Designing a minibinder for a DUF433 protein

The target is a DUF433 domain-containing protein from the Bacteroidota/Chlorobiota group.

Target sequence: METSTEYKYIVKRADNKEPIIQGSRISVRDIIEQWKLGMSPEEIPNAFPHITLAQIFEALSYYQDNKDEIESFIEKNRVPERLIGTSLS

Starting binder: SEEEEKFVKLILRKFARVMELPGAKSFSKKEAEKVVKEMAEPVLSPKLIEEVIEEIIKKYFEN

Co-folded model of the target and the binder:
């Protein structure tokens, strides 16, 4: 399978196969969650030091071709709303 | 070259897929240029990079 040349910034973690940005601990899932919150391409790097605009773009490209995979990781890693949605006041 | 032509088709395809996203309008022309340059500099000549940028901007950012 030669799909690695298509997504040169993305590798799969050996343990759980989650797509991550090469050379970092930042996953495609992390980037997509920020994108879904309405973060702009320039704002997303503020949350993830050393991640470039091209790497963000590639994560978005990967998501478009692998939505079911990424959505599965998003769901598996969702923090239950009871644990984060409680009143702060 | 054939390697360059293949890469041009790949990067254009990636842009088509990303620009279908619900938030894609937040990409600016400047950001698209930066992405193309970063992804293509190891593979494409400067002339081809400029042609790819122009095509992407015309297709997704000027209309």
């Amino acid at each position: 399978m030669e799909t690695s040349t298509e997504y040169k910034y993305i590798v799969k973690r050996a343990d759980n196969k989650e797509p991550i940005i090469q050379g970092s601990r930042i996953s495609v899932r992390d980037i997509i969650e920020q994108w879904k919150l309405g973060m702009s391409p320039e704002e997303i790097p503020n949350a993830f030091p050393h991640i470039t605009l091209a790497q963000i773009f590639e994560a978005l490209s990967y998501y478009q071709d692998n939505k079911d995979e990424i959505e599965s990781f998003i769901e598996k890693n969702r923090v239950p709303e009871r644990l984060i949605g409680t009143s702060l006041s | 070259s054939e390697e360059e032509e293949k890469f041009v088709k790949l990067i254009l395809r990636k842009f088509a897929r990303v620009m279908e996203l619900p938030g894609a309008k937040s990409f600016s022309k400047k950001e698209a240029e930066k992405v193309v340059k970063e992804m293509a500099e190891p593979v494409l000549s400067p002339k081809l990079i400029e042609e790819v940028i122009e095509e992407i901007i015309k297709k997704y950012f000027e209309n």

All structures and binding effects here are computed, not measured.

Does binding get worse or better with V18I, G23V and E31I? In the starting binder, our first parent, V18 contacts target F57, L60 and S61, G23 grazes target W35, and E31 meets target E42 and L53. Far worse, most likely. The mutant cannot be placed reliably on the target, so contacts offer no explanation.

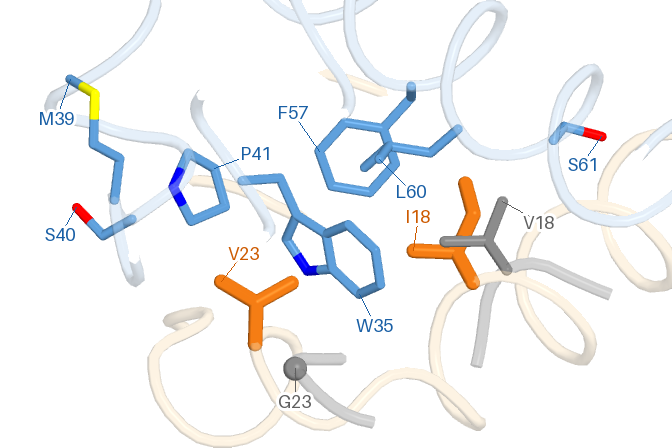
V18I and G23V near target W35, F57 and L60, with old side chains gray, new ones orange and target residues blue. Only one of the repeated predictions is pictured each time, with dashes for its possible hydrogen bonds; the description keeps to bonds found in a majority of the models.

In what direction would L10V, L21M, E31F and V35L move binding? Binder L10 touches target E6, L21 lies against target W35, L60, Y63 and Q64, and E31 and V35 share target L53. Downward, by prediction. All four keep their partners, so a poorer fit in shape may be responsible.

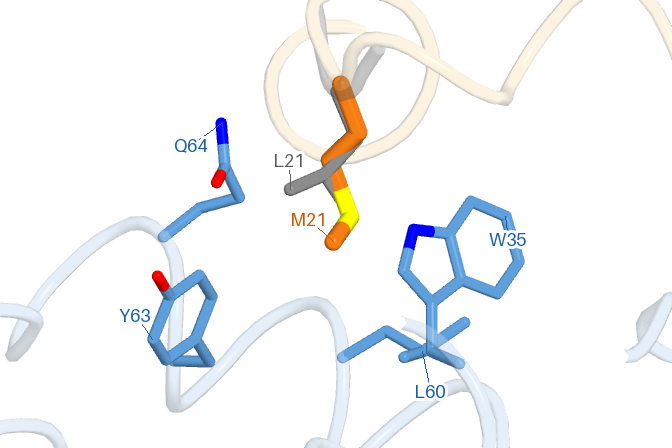
L21M beside target W35, L60, Y63 and Q64.

Do S28T and M39L weaken binding? Binder S28 has no lasting contact, while M39 touches target F57 and hydrogen-bonds through its backbone to target K8. No, they are predicted to strengthen it, and this mutant becomes the parent. L39 gives up that bond but rests against target Y9, F57 and E58. T28 remains unengaged, making leucine's broader packing the likelier cause.

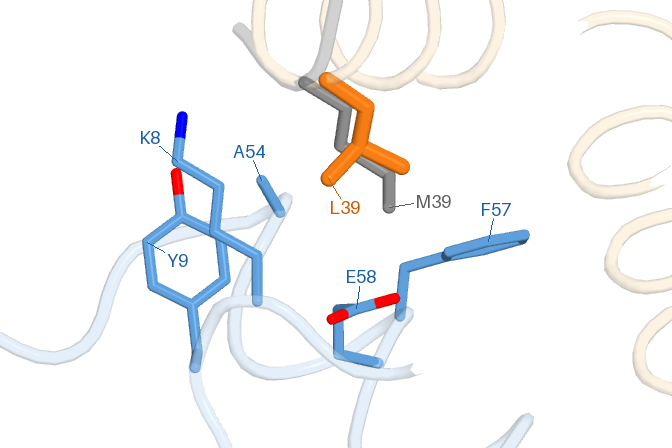
M39L beside target Y9, F57 and E58.

What do L21S, A24W and E38F do to binding? Binder L21 covers target W35, L60 and Y63, A24 grazes target W35, and E38 hydrogen-bonds to target Y9. They are expected to impair it greatly. S21 bonds to target Q64 but abandons the nonpolar patch. W24 reaches target W35, perhaps displacing binder F27, which loses that contact.

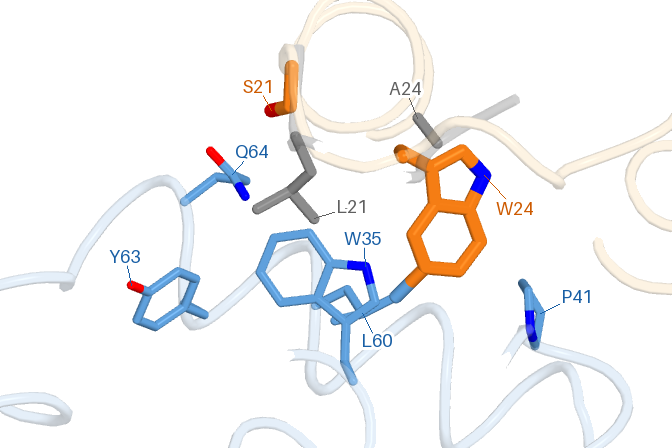
L21S and A24W near target W35, L60 and Q64.

Is binding worse or better with K14Y, R17A and F27V? Binder K14 and R17 form salt bridges with target E58 and D65 respectively, and F27 touches target W35, P41 and L60. Much worse, most likely. No dependable bound structure emerges, though removing two positive charges and an interface ring is a plausible cause.

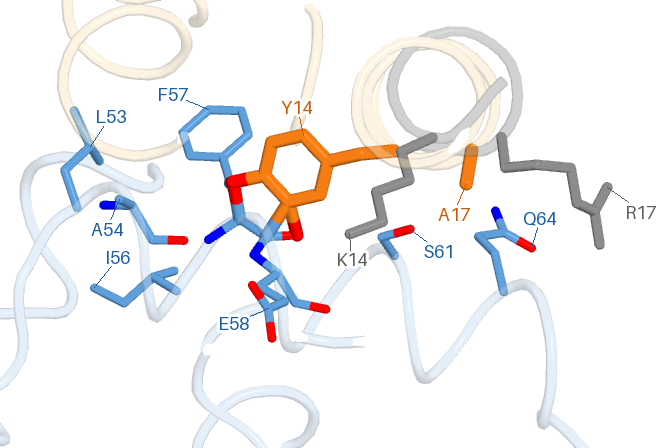
K14Y and R17A near target F57, E58 and Q64.

Which way would F15A and G23V move binding? Binder F15 leans on target F57, and G23 just reaches target W35. Downward, by prediction. V23 adds packing on target W35 and P41, but A15 hardly reaches target F57, and binder P22 loses its backbone bond to target W35. Either loss could matter.

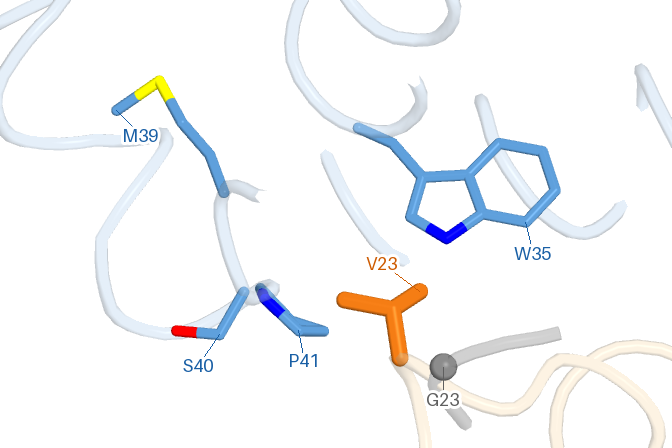
G23V beside target W35 and P41.

Do L10N, S26R and E54S weaken binding? Binder L10 touches target E6, S26 touches target S40, and E54 has no regular partner. No, predicted binding strengthens, giving a new parent. N10 hydrogen-bonds to the target backbone at E6, and R26 does so at W35 and M39. Both side chains can donate bonds to backbone oxygens, which may explain the shared gain.

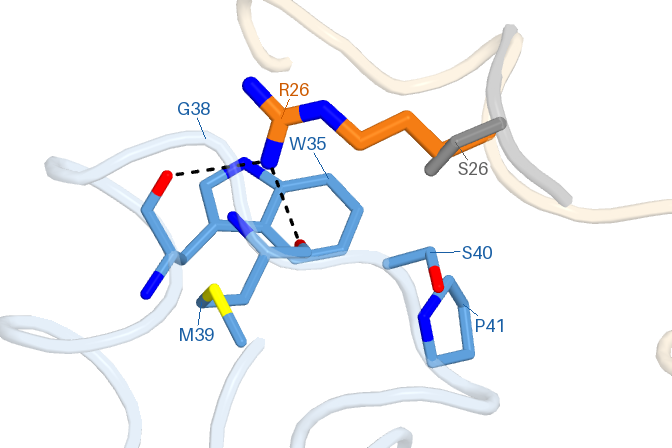
S26R beside target W35, G38, M39 and S40.

What do P22F and L39E do to binding? Binder P22 bonds through its backbone to target W35, and L39 touches target Y9, A54, F57 and E58. They impair it severely in the model. F22 trades the bond for packing on target W35 and L60. E39 brings a negative charge close to target E58, which probably repels it.

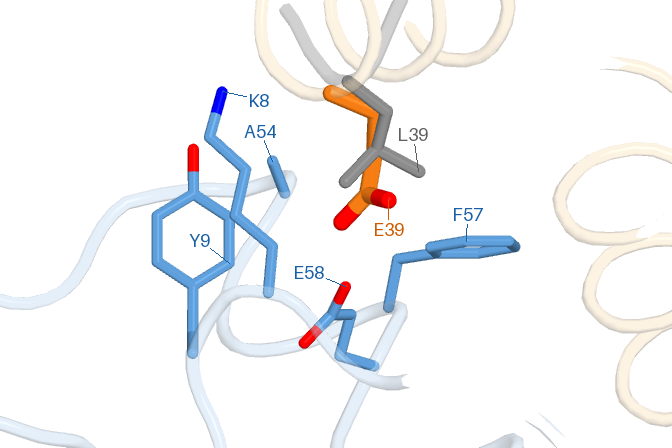
L39E near target K8, F57 and E58.

Does binding get worse or better with R17A, L21F and F27N? Binder R17 engages target Q64 and D65, L21 touches target L60, Y63 and Q64, and F27 covers target W35, P41 and L60. Far worse, most likely. F21 adds target I32 and W35, but A17 has no salt bridge and N27 loses the ring's packing. Those losses seem to outweigh the extra reach.

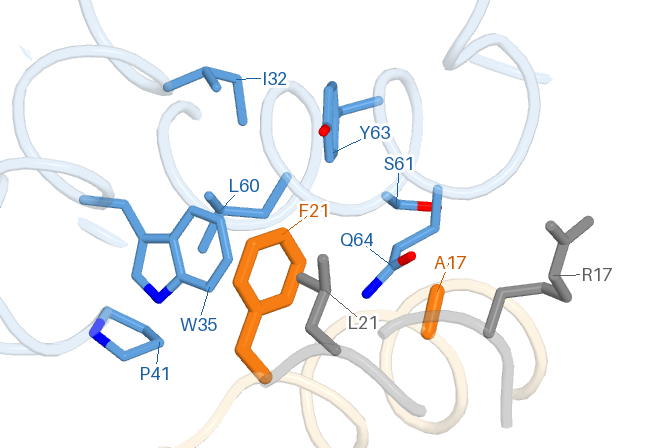
L21F and R17A near target I32, W35 and Q64.

In what direction would A24Q and V35M move binding? Binder A24 brushes target W35, and V35 sits on target L53 and F57. Sharply downward, by prediction. Both positions keep the same partners, so the contacts leave this drop unexplained.

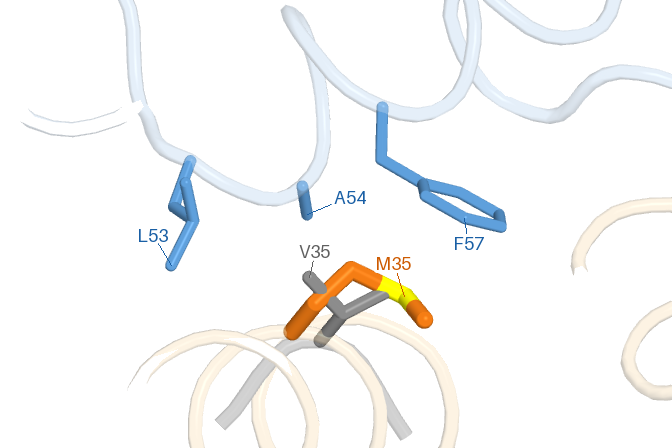
V35M beside target L53, A54 and F57.

Do L12K, E31M, P42D and L48E weaken binding? Binder E31 lies near the like-charged target E42, P42 grazes target K8, and L12 and L48 lack lasting contacts. No, they are predicted to strengthen it, and all four pass into the parent. M31 lies against target P41, E42 and L53, while D42 forms a salt bridge with target K8. Less repulsion and a new attraction may both contribute.

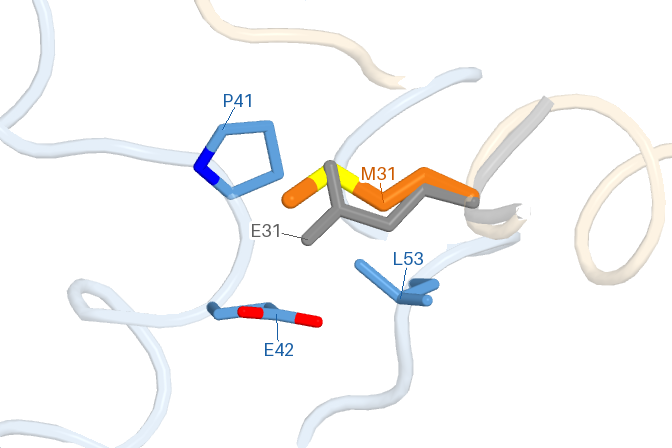
E31M beside target P41, E42 and L53.

What do R17K, R26Q, L39I and D42E do to binding? Binder R17 and D42 pair with target D65 and K8, R26 bonds to the target backbone at W35 and M39, and L39 packs broadly around target F57. They are expected to impair it. Both salt bridges vanish, Q26 bonds to target S40 instead, and I39's packing shrinks to target F57. Even similar side chains appear to differ critically in reach and shape.

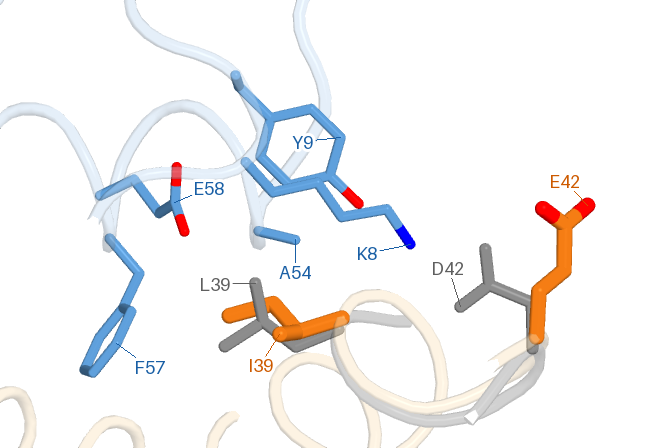
L39I and D42E near target K8, Y9 and F57.

Is binding worse or better with K14W and R17K? Binder K14 bonds to the backbone of target E6 and pairs with target E58, while R17 holds target Q64 and D65. Much worse, most likely. W14 packs widely but loses both polar links. K17 keeps its salt bridge this time, yet misses the backbone of target Q64. Added bulk seems a poor substitute for these bonds.

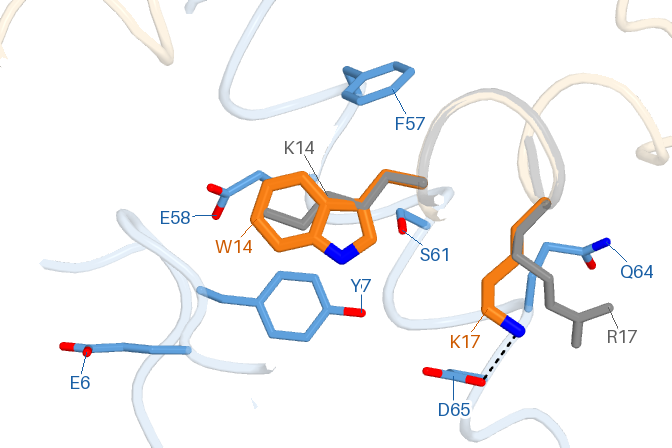
K14W and R17K near target E6, E58, Q64 and D65.

Which way would R17L and R26L move binding? These binder arginines engage target Q64 and D65, and target W35 and M39, respectively. Downward, by prediction. L17 still touches its partners and L26 touches target S40, but the salt bridge and side-chain hydrogen bonds disappear, probably accounting for the decline.

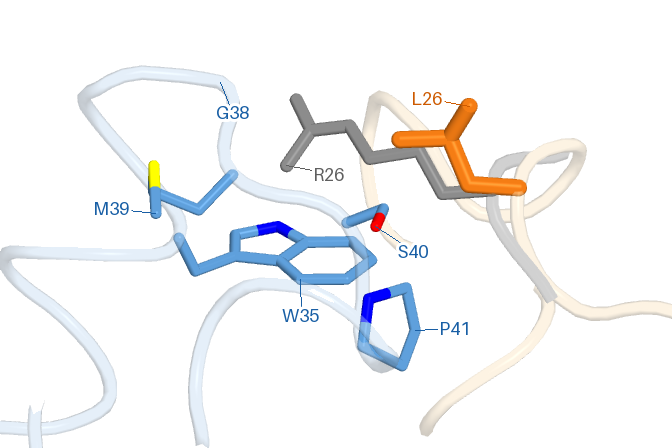
R26L near target W35, M39 and S40.

Do R17Q, V18S, F27I and E38S weaken binding? Binder R17 pairs with target D65, V18 and F27 share target F57 and L60, and E38 bonds to target Y9 and A54. Yes, greatly, in the model. Q17 lacks the salt bridge, S18 leaves target L60, I27 makes only glancing contacts, and S38 bonds to target K8 instead. Thinner nonpolar packing is probably part of the cost.

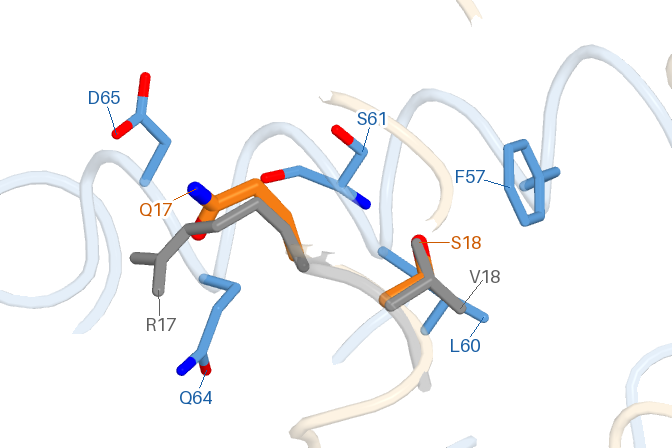
R17Q and V18S near target F57, S61 and D65.

What do R13K, K14R, R17H and L39F do to binding? Binder R13 pairs with target E6 and D65, K14 with target E58, and R17 with target D65, while L39 packs around target F57. They are predicted to impair it severely. F39 keeps leucine's packing partners, but K13 and R14 both pair only with target E6, and H17 offers target D65 a hydrogen bond. Losing the salt bridges to target E58 and D65 is a likely reason.

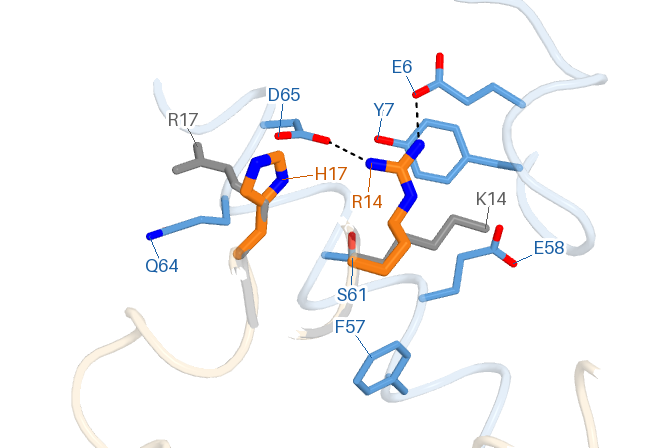
K14R and R17H near target E6, E58 and D65.

The best design carries L10N, L12K, S26R, S28T, E31M, M39L, P42D, L48E and E54S, and is predicted to bind far better than the start: SEEEEKFVKNIKRKFARVMELPGAKRFTKKMAEKVVKELAEDVLSPKEIEEVISEIIKKYFEN

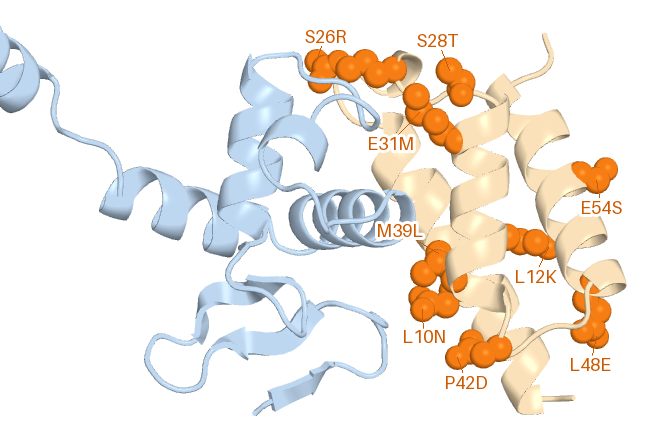
The final complex, with the target pale blue, the binder pale orange and side chains that differ from the start as orange spheres.

The predictions favor nonpolar cover for target W35, L53, F57 and L60, supplied by binder F15, V18, L21, F27, M31, V35 and L39. Around it, they favor positive binder R13, K14 and R17 facing target E6, E58 and D65, negative binder D42 facing target K8, and hydrogen-bond donors at binder N10 and R26 reaching the target backbone.

Because changes came in groups, each preference is an inference. Together, the predictions argue against acids at binder positions 31 and 39, small or polar replacements in the nonpolar patch, and assuming that a side chain of the same charge will preserve a salt bridge.